An aspartate sits beside a hydrophobic patch on the target, a SUF system NifU family Fe-S cluster assembly protein from the Bacteroidota/Chlorobiota group. The starting nanobody hydrogen-bonds to it through the backbone of CDR3.

Target: MHMSVQDLYNKLLIDHYKSTERRYVPESCTHTGTGHNHTCGDEITLCLTIRNGVITTASYTGKGCMICLASASMLTAAIEGQSVEEAACRINHLYELLEGRAEPSDGDPDYAALTTIRNYPMRMKCAKLAWDTVKKILGSGV

Starting nanobody: QVQLQESGGGLVQAGGSLRLSCAASGSNLSTYAMGWYRQAPGKQREFVAISLLSGTFYAGSVKGRFTISRDNAKNTVYLQMNSLEPEDTAVYYCNVNRGFRSYWGQGTQVTVSA

Computed backbone of the complex, before any changes:
């Protein structure tokens, strides 16, 4: 008997969900936004510090299902240290990946774990909530 | 950027043991997932073992025989492989990942003869 690939991906999501590395309220930040998923009651607040076009810190708080919070953890880890343009490009790629128009490259575990959500259409809004929220923050003329 | 170097592969008879090492250069990786994957000829790369902040996890085919460990001070992850079987023959790859940023080693060959 061996663990399925699905079991691995579930454990990766759970690890992000439980992580407190980026789940905190910063003393200050330059950009913030809150997103709501009214269907399930998920609520996510993103706090970014953007200096000279670079996201120097990224954190989140909120309440939500495992997928919502894991997605926020993964996103903030991905965009911290990136330019606003790189972050926007990555977010667009995440939408393409989740909606089945792109596939994970070279077996990246986080990208692959995210594609398992395709099997649960009701959970796609959960995964997108943090992405939508950052997109709104970045689209407001940062 | 993170650069990874695997070592410790080789030829061993069934029932034997090997210890793989993967040293990562670059920034502190203590919060990263660090793991091992393998690819046999003509097969897709498959998961072997992973060390997460929340614990360690193994593919069912290696559970009880393989042990993953890490030394965060050295940015190094290890795979102790015991009771090796011919079916364990593959190129073994180290992976380090956080937040959709994934780095792969070049691989080290493990060959288990009957």
């Amino acid at each position: 008997m061996h663990m399925s690939v699905q079991d691995l991906y579930n454990k990766l999501l759970i690890d992000h969900y439980k992580s407190t590395e980026r789940r905190y309220v910063p003393e200050s930040c330059t950009h913030t936004g809150t997103g709501h998923n009214h269907t399930c009651g998920d609520e996510i607040t993103l706090c970014l510090t953007i200096r000279n076009g670079v996201i120097t810190t990224a954190s989140y708080t909120g309440k939500g299902c495992m997928i919502c919070l894991a997605s926020a953890s993964m996103l903030t880890a991905a965009i911290e240290g990136q330019s606003v343009e790189e972050a926007a490009c990555r977010i667009n790629h995440l939408y393409e990946l989740l909606e089945g128009r792109a596939e994970p490259s070279d077996g990246d575990p986080d990208y692959a774990a995210l594609t398992t959500i395709r099997n649960y259409p009701m959970r796609m809004k959960c995964a997108k909530l943090a992405w939508d929220t950052v997109k709104k923050i970045l689209g407001s003329g940062v | 950027q993170v650069q990874l170097q695997e070592s410790g592969g080789g030829l061993v008879q069934a029932g034997g043991s090997l210890r793989l090492s993967c040293a990562a250069s670059g920034s502190n990786l203590s919060t990263y997932a660090m793991g091992w994957y393998r690819q046999a000829p003509g097969k897709q790369r498959e998961f072997v073992a992973i060390s997460l902040l929340s614990g360690t996890f193994y593919a069912g085919s290696v559970k009880g025989r393989f042990t993953i460990s890490r030394d965060n001070a050295k940015n190094t992850v290890y795979l102790q492989m015991n009771s090796l079987e011919p079916e364990d023959t593959a190129v073994y790859y180290c992976n380090v990942n956080r937040g959709f940023r994934s780095y792969w080693g070049q691989g080290t060959q493990v060959t288990v003869s009957a």

Structures and changes in binding are all predictions here, never measurements. Numbering is sequential along each chain rather than by an antibody scheme. Every swap is in the nanobody, and each mutant is built on and compared with the incumbent, the best design so far.

## Mutant 1

With p.Ala33Met, p.Leu53Ile and p.Gly99Arg, one in each CDR, predicted affinity is lower. In the incumbent, Ala33 has no steady partner, Leu53 grazes target Asp15, and the Gly99 backbone bonds to target Asp110. The mutant has no reliable placement, so its contacts cannot explain the loss. The starting design stays.

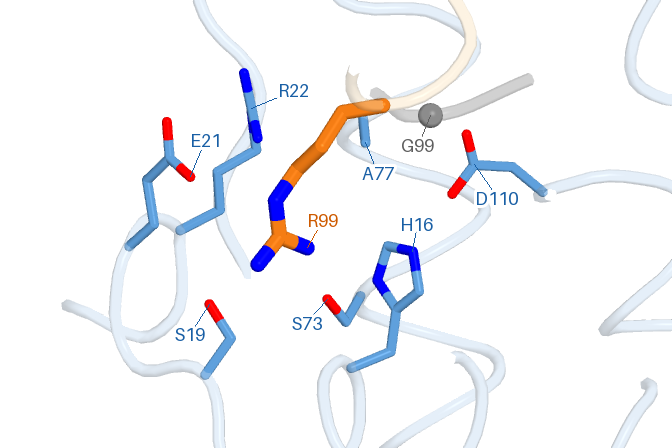
The p.Gly99Arg swap, old residue gray and new orange, with target His16, Ser19, Glu21 and Asp110 in blue. Each close-up shows one of several predicted models, with close polar atoms joined by dashes; some don't hold up in repeat predictions, and the text doesn't count them.

## Mutant 2

Combining p.Ala33Met, p.Ser54Pro and p.Phe57Tyr is expected to hurt badly. In CDR2, Ser54 bonds to target Asp15 through both backbone and side chain, while Phe57 rests against target Lys11. Proline has neither an amide hydrogen nor a hydroxyl, which may be why no convincing pose emerges.

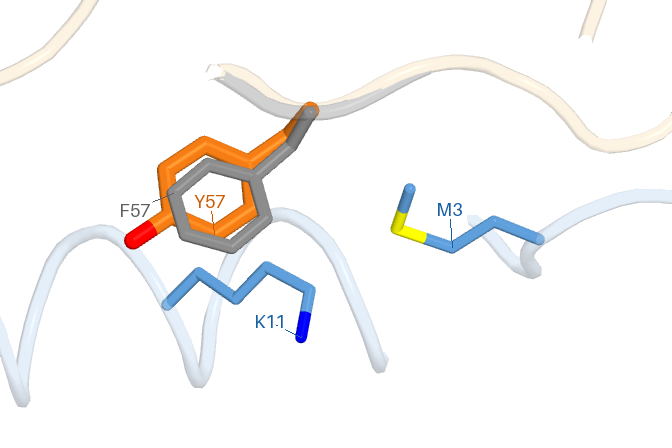
The p.Phe57Tyr swap, overlaid on the incumbent's pose, near target Met3 and Lys11.

## Mutant 3

The predicted effect of p.Ala59Tyr, p.Asn95Val and p.Phe100Arg is strongly negative. Ala59 and Asn95 make little or no contact, but Phe100 in CDR3 nestles among target Met74, Leu94, Tyr111 and Leu114. A charge would probably be costly in that hydrophobic patch, though the new geometry is uncertain.

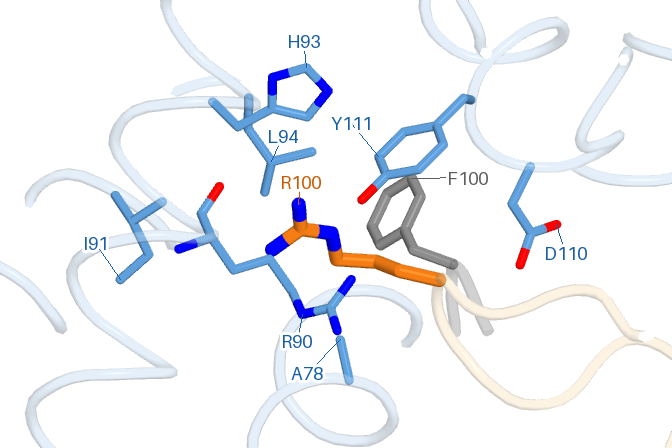
The p.Phe100Arg swap, overlaid on the incumbent's pose, among target Arg90, Leu94 and Tyr111.

## Mutant 4

After p.Leu53Ala, p.Phe57Tyr and p.Ser102Ile, the modelled interface deteriorates sharply. Ser102 in CDR3 lies against target Asp108, a loop carboxylate that may tolerate isoleucine poorly. Without a dependable pose, the two CDR2 swaps remain suspects too.

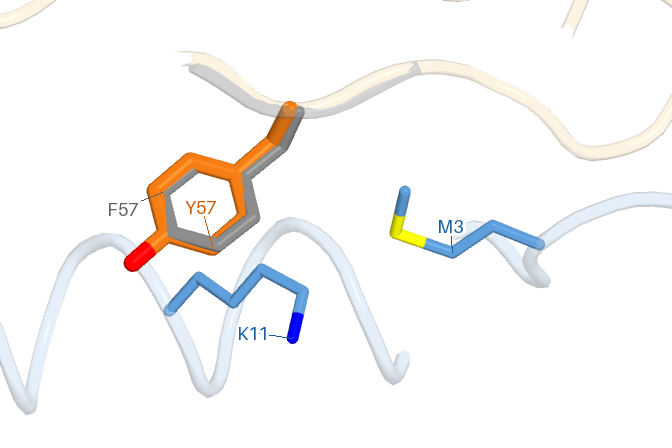
Target Met3 and Lys11 beside p.Phe57Tyr, superimposed on the incumbent's pose.

## Mutant 5

Together, p.Leu53Phe, p.Tyr58Arg and p.Phe100Leu leave predicted affinity about the same, and the incumbent stays. Leu100 keeps the backbone bonds to target Arg90 and Asp110 and most of the hydrophobic patch, trading target Leu114 for Ala78. An aromatic ring therefore seems dispensable here.

Position 58 only brushes target Met3 either way. The backbones of Phe53 and Gly99 gain bonds to target Asp15 and Ala78 respectively, while Leu52 loses target Leu12.

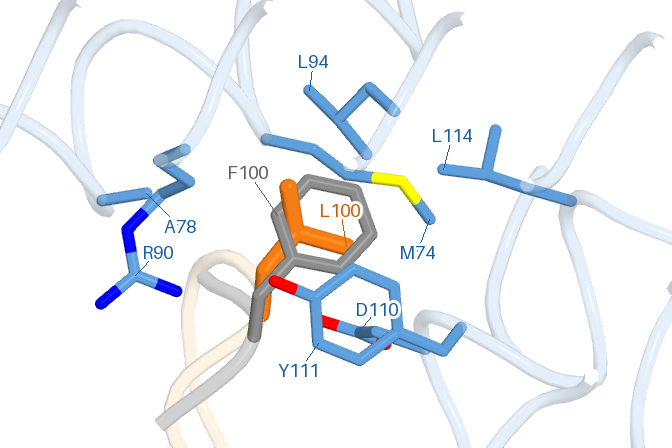
The p.Phe100Leu swap among target Met74, Ala78, Leu94 and Tyr111.

## Mutant 6

For p.Leu52Phe, p.Tyr58Gly and p.Ser102Ala, predicted affinity is much lower. Leu52 in CDR2 fits against target Leu12 and Asp15. A ring might crowd that spot, and Gly58 might loosen CDR2, but the model is too uncertain to say.

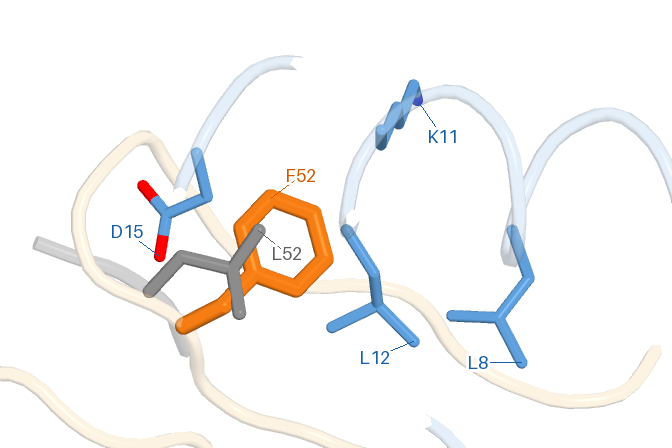
The p.Leu52Phe swap facing target Leu8, Lys11, Leu12 and Asp15.

## Mutant 7

The set p.Ile50Leu, p.Leu53Ala and p.Gly99Lys has a large negative predicted effect. Ile50 in CDR2 leans on target Leu8, and Gly99 bonds to target Asp110. Altered branching or an added side chain could disturb those contacts, but no trustworthy pose shows how.

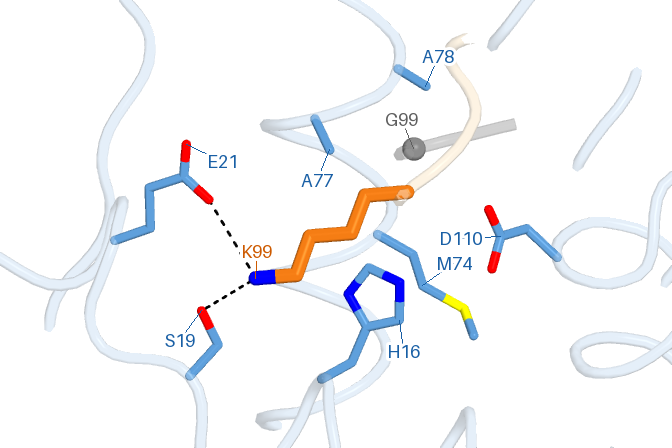
The p.Gly99Lys swap near target His16, Ser19, Glu21 and Asp110.

## Mutant 8

Introducing p.Thr31Ser, p.Leu53Phe and p.Ser54Gly is expected to hurt considerably. Thr31 in CDR1, which touches target Glu21, loses a methyl, and position 54 loses its hydroxyl for target Asp15. Phe53 is tolerated in mutant 5, which casts suspicion on the other two swaps, although the new contacts are unresolved.

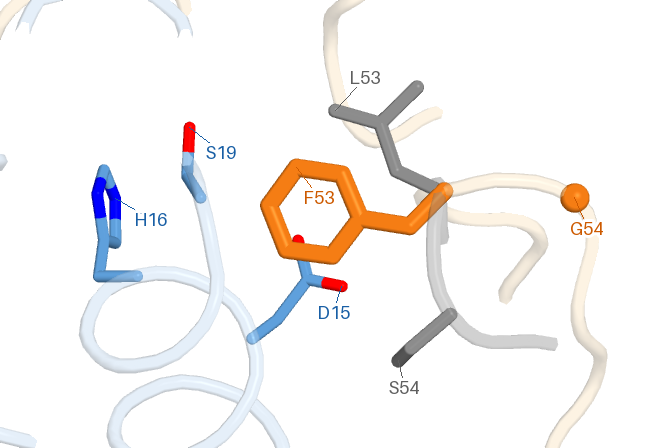
The p.Leu53Phe and p.Ser54Gly swaps, overlaid on the incumbent's pose, by target Asp15, His16 and Ser19.

## Mutant 9

With p.Thr31Val, p.Phe57Trp and p.Arg98Val, the modelled interface deteriorates severely. Arg98 in CDR3 lies against target His16, bonds to target Ser19 and forms a salt bridge with target Glu21. Valine can supply neither polar interaction, a plausible reason the mutant finds no clear placement.

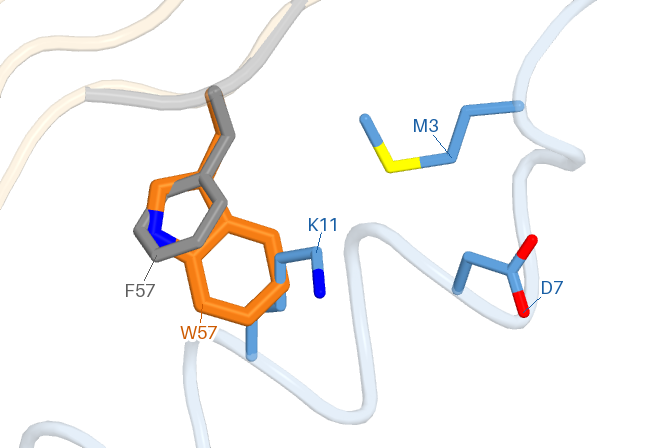
The p.Phe57Trp swap, superimposed on the incumbent's pose, near target Met3, Asp7 and Lys11.

## Mutant 10

The swaps p.Leu52Lys, p.Asn95Leu and p.Phe100Tyr give far lower predicted affinity. Lysine brings charge to a position beside target Leu12, and tyrosine brings a hydroxyl to the hydrophobic patch. Either could be expensive to bury, but the pose is too doubtful to tell.

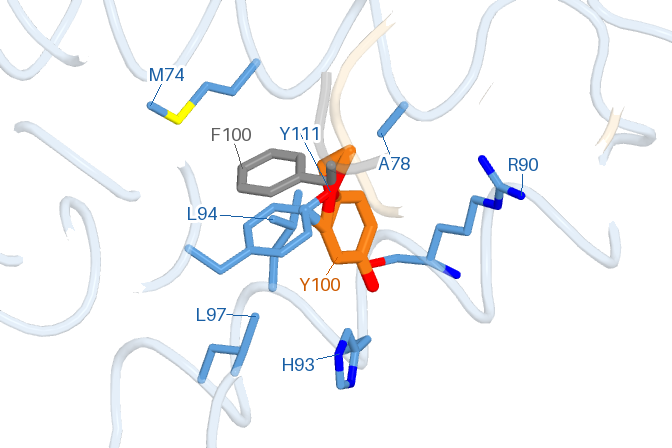
The p.Phe100Tyr swap among target Met74, Ala78, Leu94 and Tyr111.

## Mutant 11

Here p.Thr31Arg, p.Leu52Val and p.Asn97Gln have a strongly negative predicted effect. Asn97 in CDR3 bonds to target Asp108 and sits against target Pro109 and Asp110. An extra methylene might misplace its amide, though there is no reliable geometry to check.

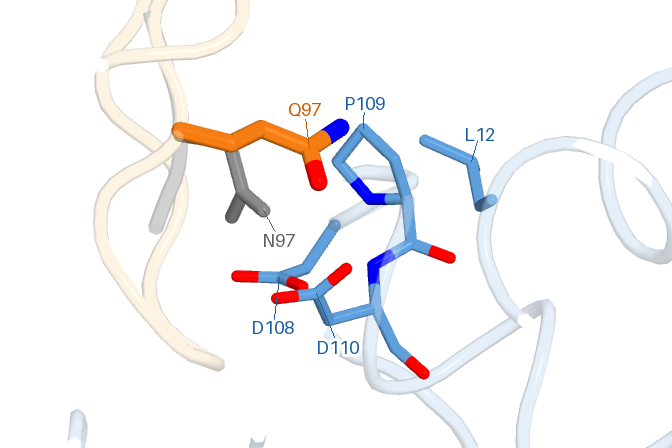
The p.Asn97Gln swap, overlaid on the incumbent's pose, by target Asp108, Pro109 and Asp110.

## Mutant 12

Making p.Thr31Ser, p.Asn97Ile and p.Arg98Lys is expected to hurt greatly. Isoleucine cannot replace the amide's bond to target Asp108, and lysine keeps the charge but may not bridge target Ser19 and Glu21 as arginine does. Where either settles is unclear.

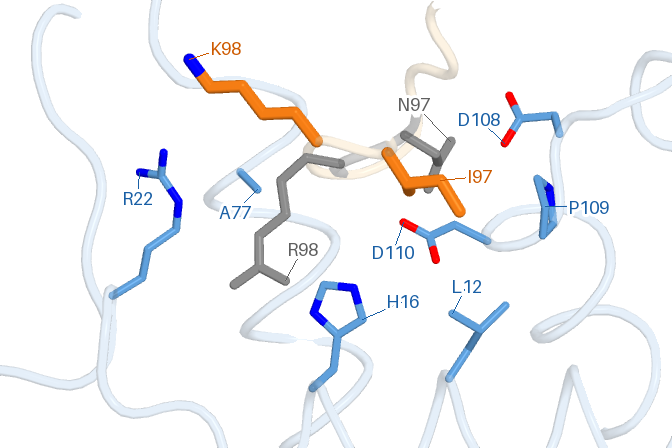
The p.Arg98Lys and p.Asn97Ile swaps with target His16, Asp108, Pro109 and Asp110.

## Mutant 13

With p.Phe57Tyr, p.Asn95Glu and p.Asn97Phe, predicted affinity is far lower. Asn95 skims target Pro109, so glutamate there could be repelled by target Asp108 and Asp110. Position 97 also loses its amide, and no credible pose separates these possibilities.

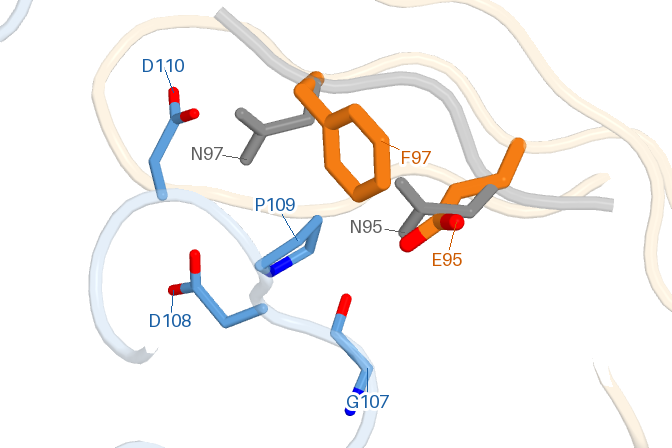
The p.Asn97Phe and p.Asn95Glu swaps beside target Gly107 through Asp110.

## Mutant 14

Under p.Phe57Tyr, p.Asn97Gln and p.Ser102Glu, the modelled interface deteriorates markedly. The placement is again uncertain, but Glu102 would put an acid next to target Asp108. Every replacement of Asn97 so far accompanies a large loss, though always alongside other swaps.

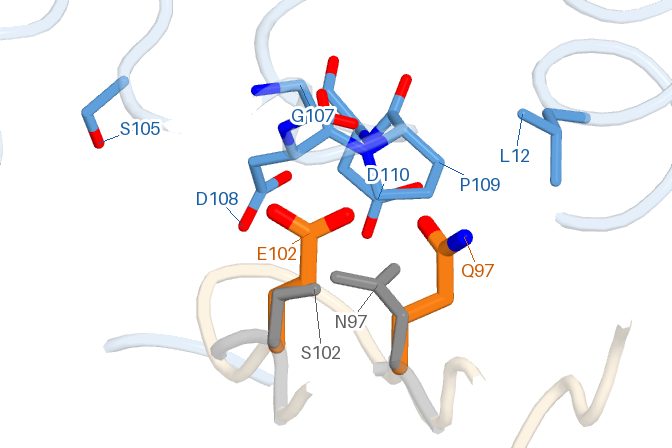
The p.Asn97Gln and p.Ser102Glu swaps, overlaid on the incumbent's pose, near target Asp108, Pro109 and Asp110.

## Mutant 15

The predicted effect of p.Thr31Arg, p.Leu53Ile and p.Phe57Tyr is negative. This time the pose is readable. Arg31 stays against target Glu21, the Ile53 backbone bonds to target Asp15, and Tyr57 reaches target Met3 as well as Lys11. Phe100 also picks up target Ala78. These gains do not explain the decline, and the starting design remains the incumbent.

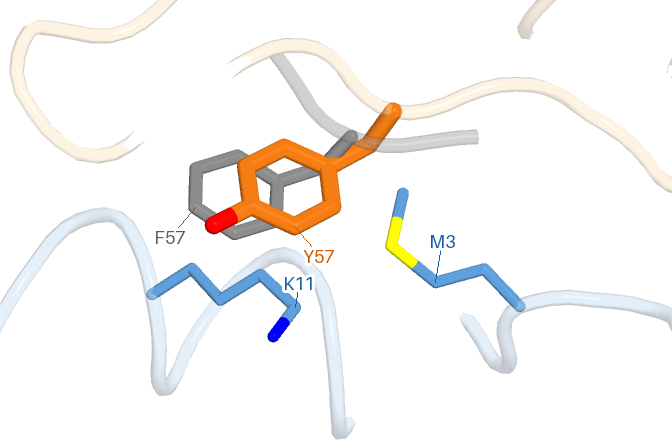
The p.Phe57Tyr swap with target Met3 and Lys11.

## Mutant 16

For p.Leu53Trp, p.Ala59Ile and p.Ser102Met, predicted affinity is much lower. All three add hydrophobic bulk: position 53 near target Asp15, position 102 against target Asp108, and position 59 with no steady partner. Those acidic surroundings may offer little in return, but the complex is too poorly defined to confirm it.

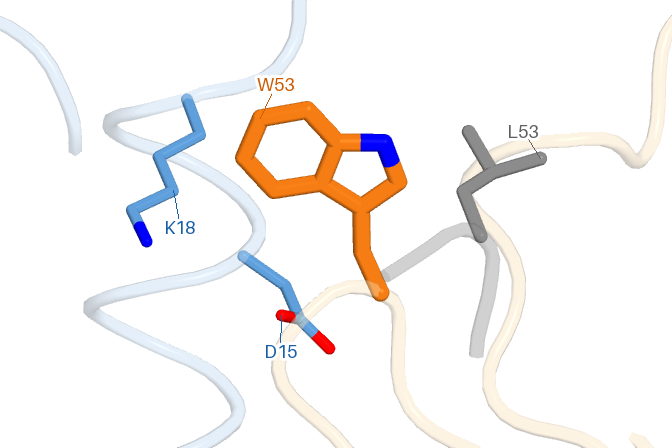
The p.Leu53Trp swap near target Asp15 and Lys18.

## Mutant 17

With p.Thr31Arg, p.Phe57Tyr and p.Gly99Arg, the modelled interface improves, and all three pass into the new incumbent. Arg99 keeps the backbone bond to target Asp110 while its long, charged side chain lies against target His16, bonds to target Ser19 and forms a salt bridge with target Glu21. Tyr57 now spans target Met3, Asp7, Leu8 and Lys11, whereas Arg31 has no steady contact.

The pose shifts too. Framework Tyr37 and Phe47 gain target Gly107 and Val5 respectively, Leu52 exchanges target Asp15 for Leu8, and Ser54 gives up its bonds to target Asp15.

Mutant 15 shares Arg31 and Tyr57, which points toward Arg99, but it also differs at position 53. Since Arg99 appears in the losing mutant 1 as well, any benefit probably depends on its company.

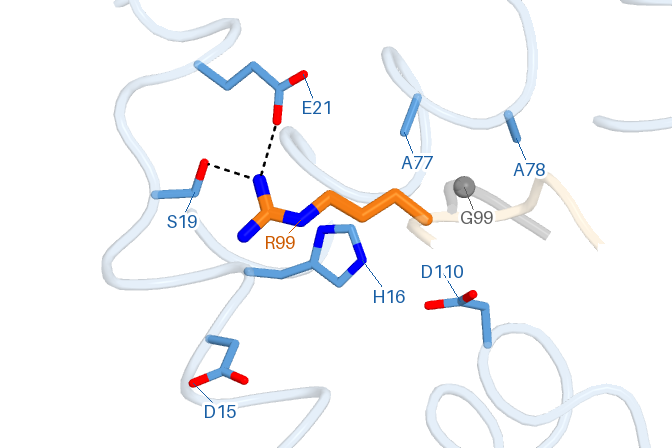
The p.Gly99Arg swap with target His16, Ser19, Glu21 and Asp110.

## Mutant 18

Adding p.Ala33Met, p.Ile50Ala and p.Leu52Val makes predicted affinity much higher, and this mutant becomes the incumbent. Where Ala33 has no steady contact, Met33 reaches from CDR1 to target Leu8 and Pro109, nonpolar partners suited to its flexible side chain. Positions 50 and 52 both retreat from target Leu8: Ala50 just grazes it, and Val52 only brushes target Lys11. Nanobody Trp104 loses its contact with target Asp106.

The smaller side chains may make room for methionine. That would fit mutants 1 and 2, which lose with Met33 alongside Ile50 and Leu52, but no mutant isolates any of these swaps.

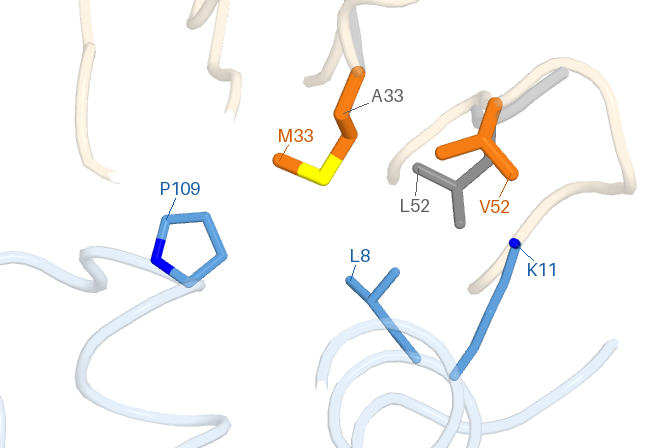
The p.Leu52Val and p.Ala33Met swaps with target Leu8, Lys11 and Pro109.

## The resulting design

Mutant 18 is the best overall, with a confidently modelled interface and far higher predicted affinity than the start. It carries p.Thr31Arg, p.Ala33Met, p.Ile50Ala, p.Leu52Val, p.Phe57Tyr and p.Gly99Arg.

Final nanobody: QVQLQESGGGLVQAGGSLRLSCAASGSNLSRYMMGWYRQAPGKQREFVAASVLSGTYYAGSVKGRFTISRDNAKNTVYLQMNSLEPEDTAVYYCNVNRRFRSYWGQGTQVTVSA

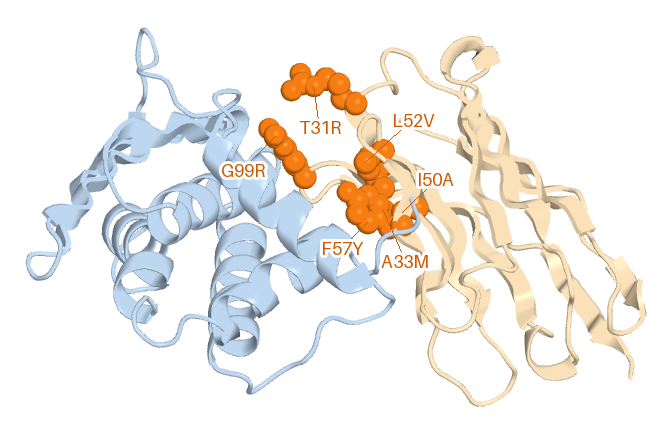
The whole final complex, target pale blue and nanobody pale orange, with side chains that differ from the start as orange spheres.

## What the target wants

The predictions favor a CDR3 that combines hydrophobic packing with well-placed polar groups. Position 100 needs a nonpolar side chain, phenylalanine or apparently leucine, against target Met74, Ala78 and Tyr111. Asn97 and the backbone at 99 and 100 hydrogen-bond to target Asp110, while arginines at 98 and 99 pair with target Glu21.

Along the target's N-terminal helix, they favor Met33 against target Leu8, also reaching target Pro109, in combination with small residues at 50 and 52. Aromatic Phe47 and Tyr57 cover the start of that helix, and Ser54 bonds to target Lys11. Arg31 is carried along without an evident role.

The losses all come from combined swaps, so the cautions are tentative. The predictions disfavor charge or a hydroxyl at 100, replacing Asn97 or Arg98, proline or glycine at 54, a ring or charge at 52, and acids or extra bulk facing target Asp108 and Asp110.